# Fitting a nanobody to the strands of a bacterial nitrate reductase

How does a binder cover exposed hydrophobic side chains while satisfying the charged groups and backbone hydrogen-bonding sites around them? That was the problem posed by this site, made largely of strands and loops, on a bacterial nitrate reductase sequence that may represent a single domain.

The target sequence: MRALKAAARTLFDAADDDAVVVNELSCTEPGCPPIETVVALLRAGSEPRQVKVHKPVGEVTEDDLRVAIQKGHEHRHPSG

The starting nanobody: QVQLVESGGGSVQAGGSLRLSCAASGSNFRILAVGWYRQAPGKQRELVAAIERSGDTYYADFVKGRFTISRDNAKNTVYLQMNSLKPEDTAVYYCKALILYLGPDRPLNWYWGQGTQVTVSS

In silico complex, binder last:
């Protein structure tokens, strides 16, 4: 967890006052996707960012984050 | 659709306390994370505190132990307990939540509350 948050801070280019949050999602109900990890950056002066990685949190690599962050750049979501 | 409703703002004297609430309503959702932000007139917005679904927390340095963020998953509500308030804490406080919708694609959306005014007088 600590290592994943540290890698996320680097790859998001997080400021010292930004917060990284990590959530592993699992669901056994019909129609749920496989286990995923959501990594989000809460920023003081800018809109937050988030990415999904389709792996359990323990299997997420720095390369997985890098690829997901690049894809998130291309598919920005509206924020309120 | 999820809606966020903030409450608990108001006016207090320096040294006082307030508890802000951010309640989410809707169906088939989970709150993954909440950040409390504040913005005073003419100043940049600041992240005050954040909490994950696991209960892990973040606090800005200026909080200095005066505020506590917490969540009640059963009520889909996140709180900001604000103690030892100072005039520089005067601002509009906003919650922002990352919401997961339960369903095939598990879509994620960020939502803002409308803000609640906190005024601290000397």
């Amino acid at each position: 967890m600590r290592a994943l948050k540290a890698a996320a801070r680097t790859l998001f280019d997080a400021a010292d006052d930004d917060a990284v949050v990590v959530n592993e999602l699992s669901c056994t109900e019909p129609g749920c996707p496989p286990i995923e990890t959501v990594v989000a950056l809460l920023r003081a002066g800018s809109e937050p960012r988030q990415v999904k990685v389709h792996k359990p949190v323990g299997e997420v690599t720095e390369d997985d984050l890098r690829v997901a962050i690049q894809k998130g750049h291309e598919h920005r979501h509206p924020s309120g | 659709q999820v809606q966020l409703v903030e409450s608990g703002g108001g006016s207090v004297q320096a040294g006082g306390s307030l508890r802000l609430s951010c309640a989410a309503s809707g169906s088939n959702f989970r709150i993954l994370a909440v950040g409390w932000y504040r913005q005073a007139p003419g100043k940049q917005r600041e992240l005050v505190a954040a909490i994950e679904r696991s209960g892990d927390t973040y606090y800005a340095d200026f909080v200095k132990g005066r505020f506590t963020i917490s969540r009640d998953n059963a009520k889909n509500t996140v709180y900001l307990q604000m103690n030892s308030l100072k005039p520089e804490d005067t601002a509009v406080y906003y919650c922002k939540a990352l919401i997961l919708y339960l369903g095939p694609d598990r879509p994620l959306n960020w939502y803002w509350g409308q803000g609640t005014q906190v005024t601290v007088s000397s």

Residues were numbered sequentially along each chain, without an antibody numbering scheme. Nothing was measured: the structures were computed, and every verdict on binding came from scoring a predicted interface. Each step made one mutation in the running best.

## Step 1: Asp105→Ser

Asp105, in the binder's CDR3, hydrogen-bonded through its backbone to target Lys52. Serine left predicted binding about the same and was not kept. The bond survived, as one might expect of a contact that needs no carboxylate.

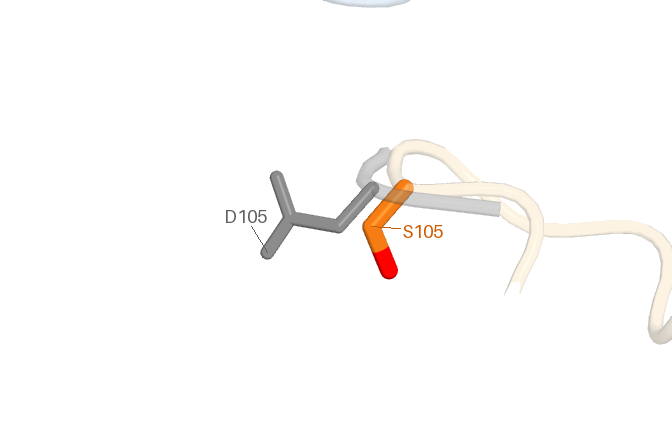
Asp105→Ser, with the old side chain gray and the new one orange; target residues, blue when present, were too distant to draw. Throughout, dashed lines are the polar contacts of just the one model drawn; the text counts only contacts that most of the models share.

## Step 2: Asp105→Trp

The same aspartate, with its backbone bond to target Lys52, became tryptophan. This was predicted to weaken binding. Trp105 lost the bond and only grazed target Gly31. Binder Arg106 gained a hydrogen bond to target Ser26 but lost its links to target Glu36 and Lys52, suggesting that the bulky ring displaced the loop.

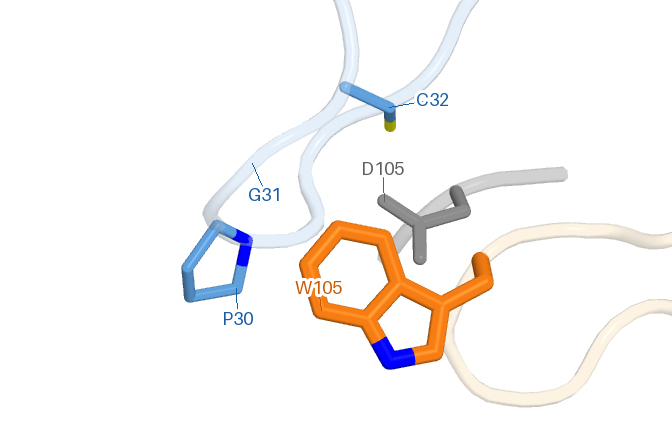
Asp105→Trp beside target Pro30, Gly31 and Cys32.

## Step 3: Leu32→Phe

In CDR1, Leu32 lay against target Asn23, Leu25 and Val38, its backbone bonded to Asn23. Phenylalanine was inferior by the score. It additionally reached target Val21 but gave up the hydrogen bond, and binder Leu47 left target Leu42. The rigid ring may have altered how the nanobody sat.

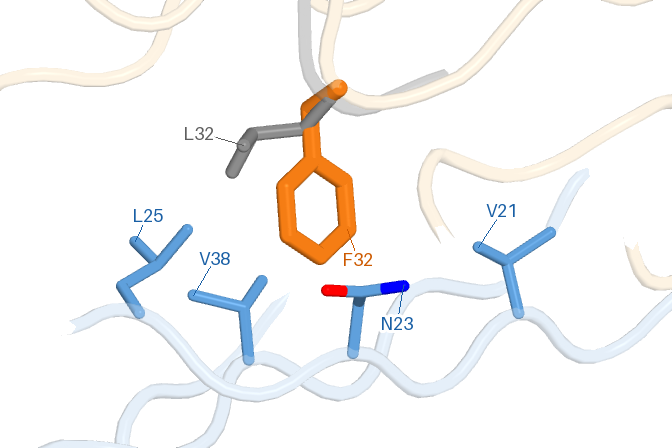
Leu32→Phe among target Val21, Asn23, Leu25 and Val38.

## Step 4: Gly103→Thr

Gly103 of CDR3 just brushed target Cys32 and Pro33. Threonine was predicted to improve binding and entered the running best. It made no lasting target contact, so contacts did not explain the gain, though replacing glycine may have restrained the loop.

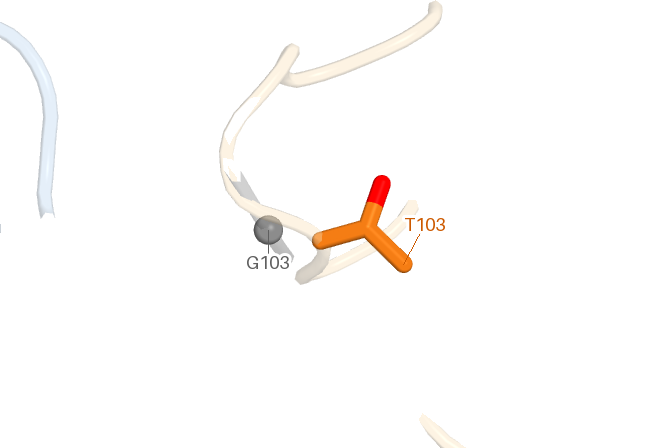
Gly103→Thr, with no target residue near enough to draw.

## Step 5: Leu32→Phe

With Thr103 in place, binder Leu32 touched target Asn23 and Leu25. Phenylalanine here was predicted to impair binding severely. The ring added target Val21 and Val38, but binder Lys96 lost its salt bridge to target Glu47, and binder Leu47 and Trp110 each lost some packing. Local gains apparently came at the expense of distant contacts.

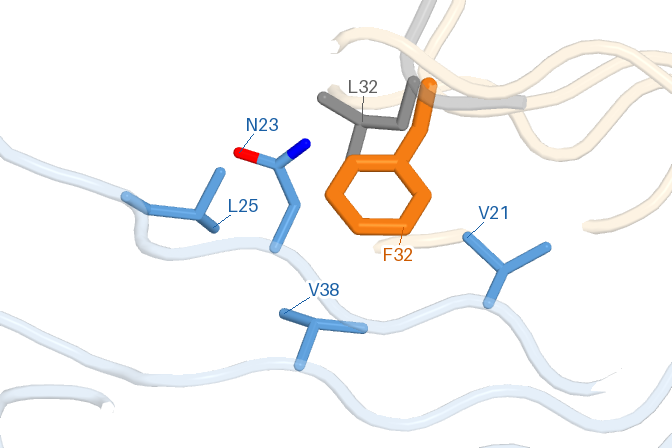
Leu32→Phe with target Val21, Asn23, Leu25 and Val38.

## Step 6: Tyr58→Trp

Tyr58, in CDR2, rested on target Ala19 and hydrogen-bonded to the backbone of target Asp17. Tryptophan was superior by the score and was carried forward. It lost that bond but lay across target Asp17, Asp18 and Ala19, while binder Leu47 also reached Asp18. Broader coverage probably outweighed the lost hydroxyl.

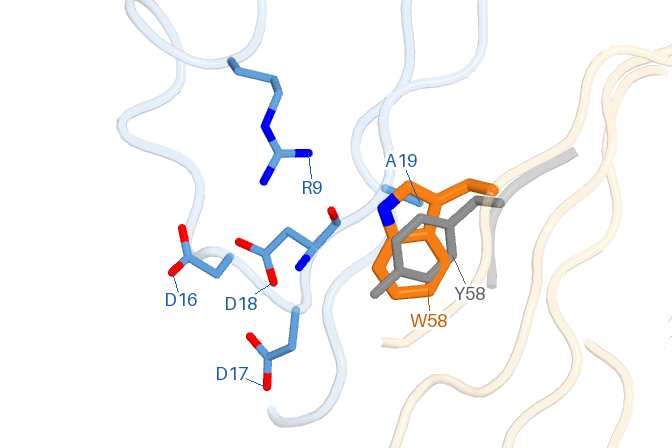
Tyr58→Trp near target Arg9, Asp16, Asp17, Asp18 and Ala19.

## Step 7: Asp105→Ser

Binder Asp105 now only skimmed target Lys52. Serine was about level by the score, so aspartate stayed. The backbone bond to Lys52 returned, but seemed to count for little alone.

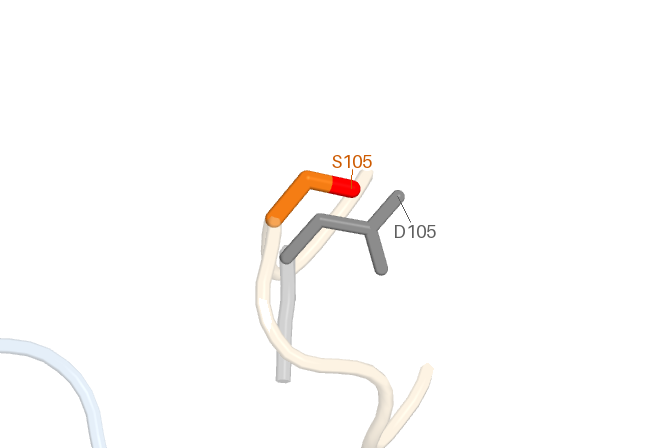
Asp105→Ser, with no target residue within drawing range.

## Step 8: Ile99→Thr

Ile99 of CDR3 had no consistent partner on the target. Threonine made little difference to predicted binding and was dropped. It found no partner either, which probably explained the tolerance despite small shifts elsewhere.

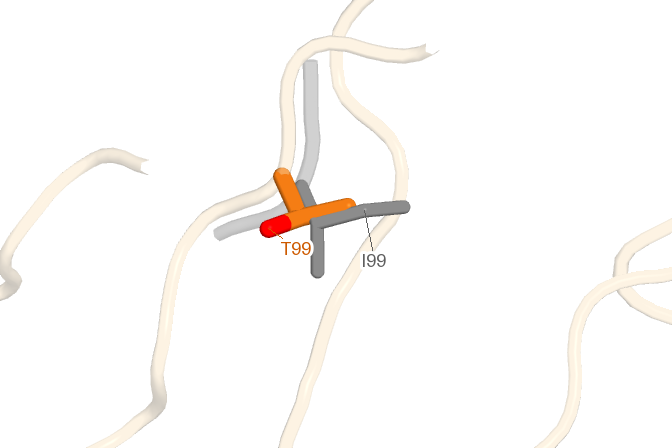
Ile99→Thr, with no target residue close enough to show.

## Step 9: Leu32→Phe

Binder Leu32, still against target Asn23 and Leu25, became phenylalanine in the design carrying Trp58. The mutation was predicted to diminish binding. The ring reached target Val38, but binder Glu52 lost its packing against target Val22, and binder Leu47 left target Asp18. Again, extra bulk seemed to disturb the wider fit.

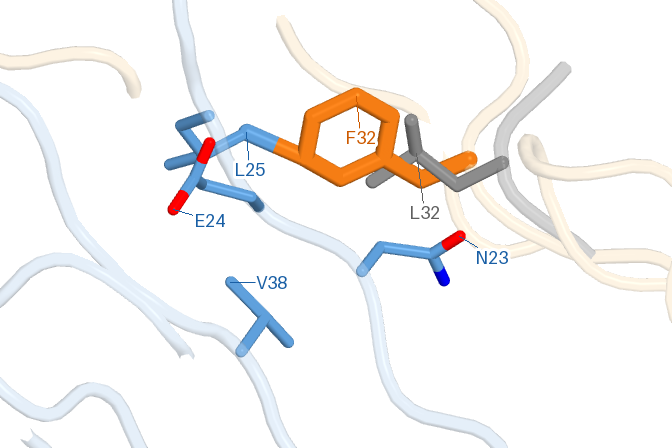
Leu32→Phe beside target Asn23, Glu24, Leu25 and Val38.

## Step 10: Gly35→Val

Gly35 of CDR1 made only glancing contact with target Leu42. The valine design was inferior by the score. Val35 did press against Leu42, but binder Trp58 came away from target Asp17 and Asp18, as though the branched side chain had acted as a wedge.

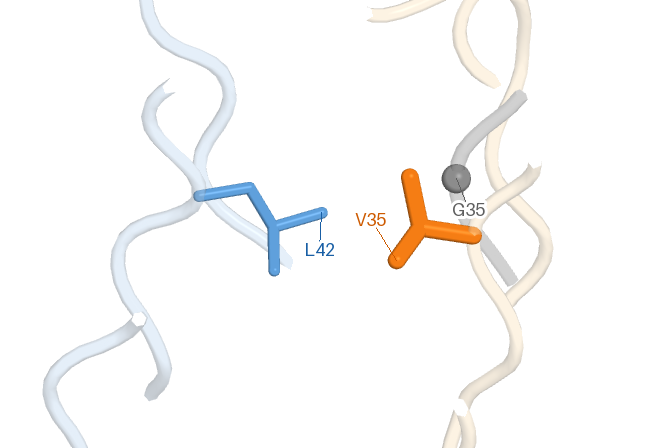
Gly35→Val facing target Leu42.

## Step 11: Arg53→Tyr

Arg53, in CDR2, used its backbone to hydrogen-bond to target Asn23. With tyrosine, predicted binding hardly moved, and arginine was retained. The same bond formed, suggesting that the main chain did the work here.

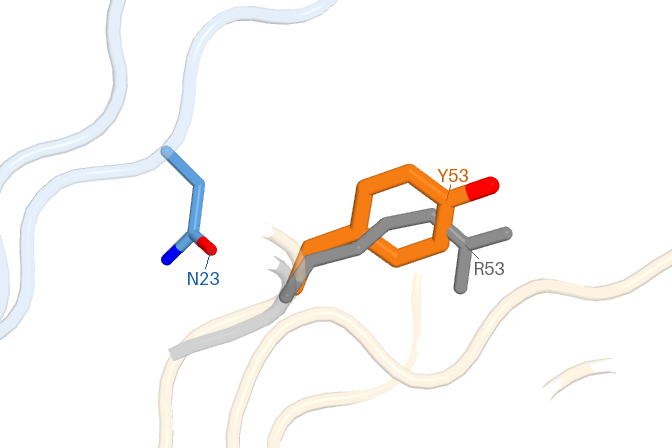
Arg53→Tyr next to target Asn23.

## Step 12: Leu100→Val

Leu100 of CDR3 leaned on target Leu25. Valine was predicted to strengthen binding and joined the running best. It kept that contact, while binder Leu32 regained its bond to target Asn23 and its packing against target Val38, and binder Asp105 bonded again to target Lys52. The shorter side chain may have let the loops settle closer.

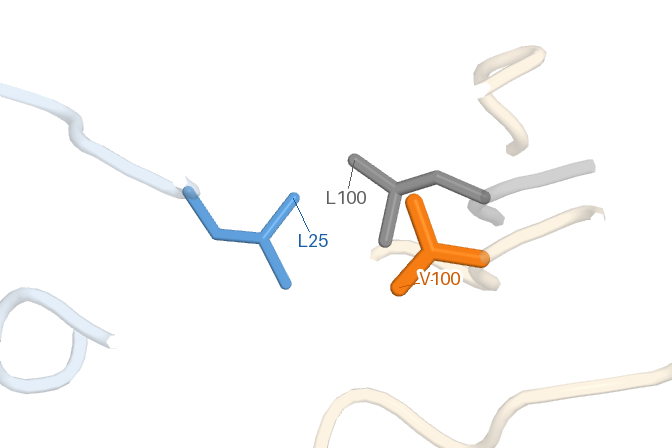
Leu100→Val against target Leu25.

## Step 13: Glu52→Leu

Glu52 of CDR2 formed a salt bridge with target Lys5, touched target Val21 and Val22, and hydrogen-bonded to the latter's backbone. Leucine was far inferior by the score. Only the Val21 contact remained, and binder Arg53 and Arg45 lost hydrogen bonds too. Hydrocarbon could replace neither polar role of the carboxylate, which was the likely cause.

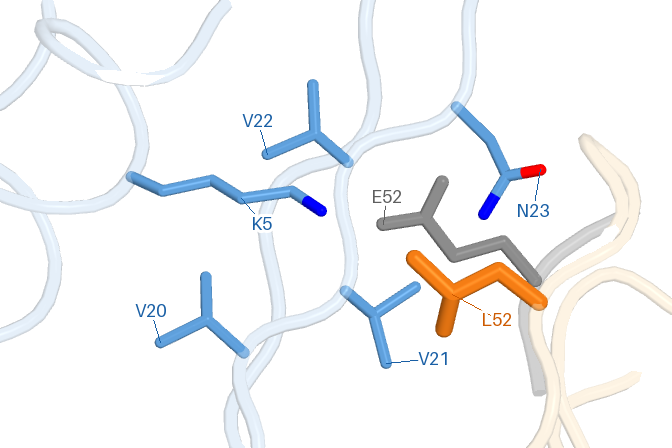
Glu52→Leu with target Lys5 and Val20 through Asn23.

## Step 14: Asn109→Ser

Asn109, in CDR3, had no stable hold on the target. Serine was roughly equal by the score and was not adopted. It too formed no regular contact, so the position probably contributed little directly.

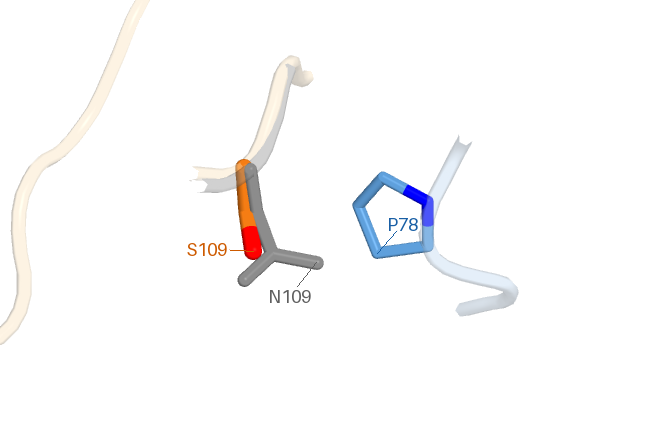
Asn109→Ser near target Pro78.

## Step 15: Val100→Pro

Binder Val100 sat against target Leu25. Proline was predicted to weaken binding. It still touched Leu25, but the contacts that binder Leu32 and Asp105 had recovered in step 12 disappeared. Proline constrains the backbone and lacks an amide hydrogen, either of which could have reshaped the loop.

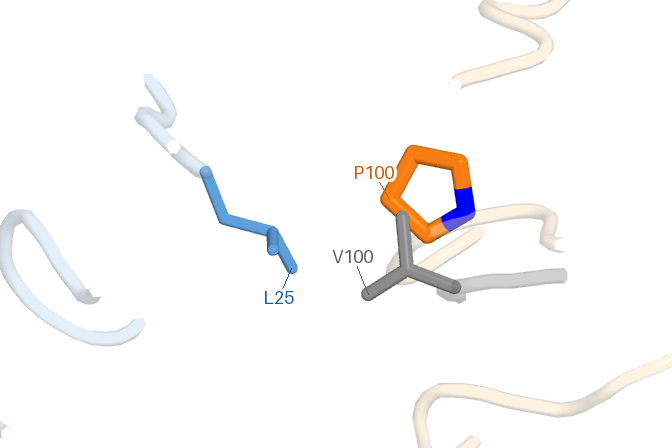
Val100→Pro beside target Leu25.

## Step 16: Trp110→Ile

Trp110 of CDR3 covered target Ala40, Leu42 and Pro48 and hydrogen-bonded to target Gln50. Isoleucine was predicted to impair binding. It held only Pro48, although binder Leu108 picked up Gln50. This patch appeared to need the indole's breadth, and perhaps its hydrogen-bond donor.

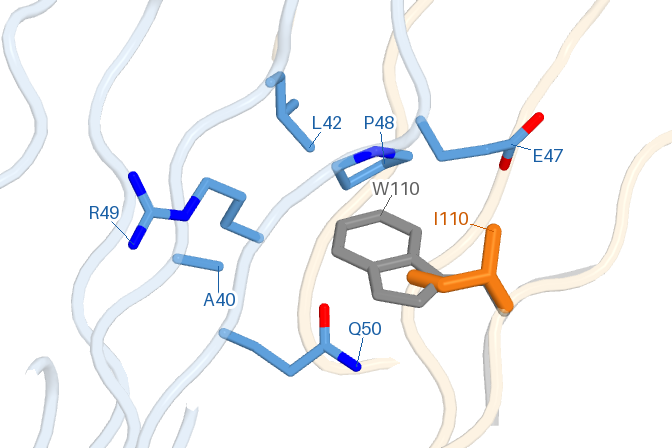
Trp110→Ile among target Ala40, Leu42 and Glu47 through Gln50.

## Step 17: Pro104→Thr

Pro104, in CDR3, lightly brushed target Pro33. Threonine left predicted binding essentially unchanged, and proline stayed. The contact remained marginal, suggesting that the interface asked little of this side chain.

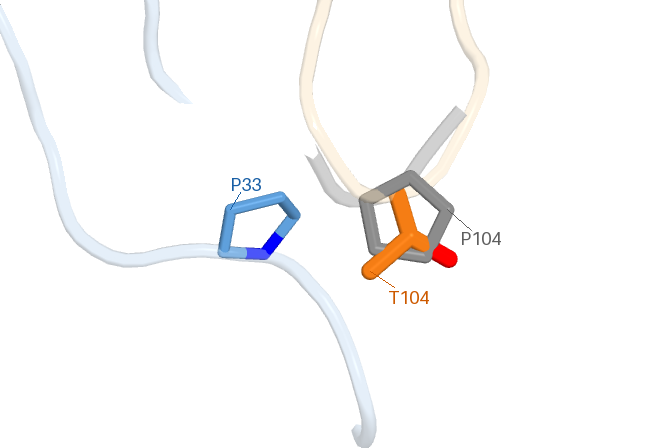
Pro104→Thr near target Pro33.

## What the predictions favored

The overall best design carried Tyr58→Trp, Leu100→Val and Gly103→Thr, and was far superior to the start by the score, with a confidently predicted interface.

Its sequence: QVQLVESGGGSVQAGGSLRLSCAASGSNFRILAVGWYRQAPGKQRELVAAIERSGDTWYADFVKGRFTISRDNAKNTVYLQMNSLKPEDTAVYYCKALIVYLTPDRPLNWYWGQGTQVTVSS

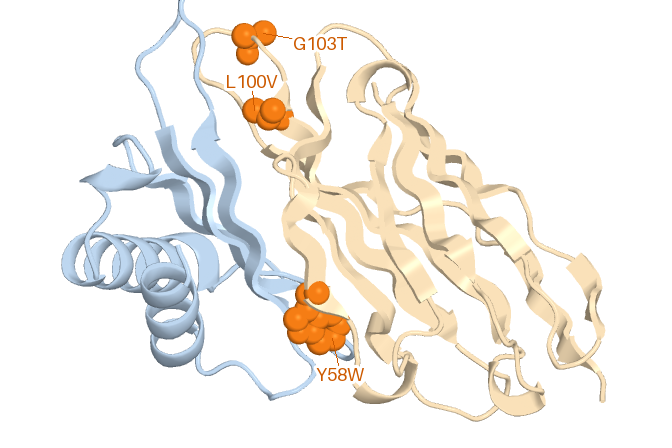
The final complex, with the target pale blue, the binder pale orange and the mutated side chains as orange spheres.

The predictions favored modest aliphatic side chains, binder Leu32 and Val100, around target Leu25. Broad rings suited other patches: binder Trp58 over target Asp17 to Ala19, and binder Trp110 over target Ala40, Leu42 and Pro48. Binder position 52 called for a carboxylate reaching both target Lys5 and the Val22 backbone, and threonine was preferred to glycine at binder position 103.

Binder Asp56, Lys96 and Arg106 supplied further salt bridges, and Leu47 and Leu108 further packing, though none was tested by mutation. The binder substitutions to avoid were added bulk at 32 and 35, tryptophan at 105, proline at 100, and aliphatic replacements at 52 and 110. In these models, a new local contact was seldom worth having if it unseated others across the site.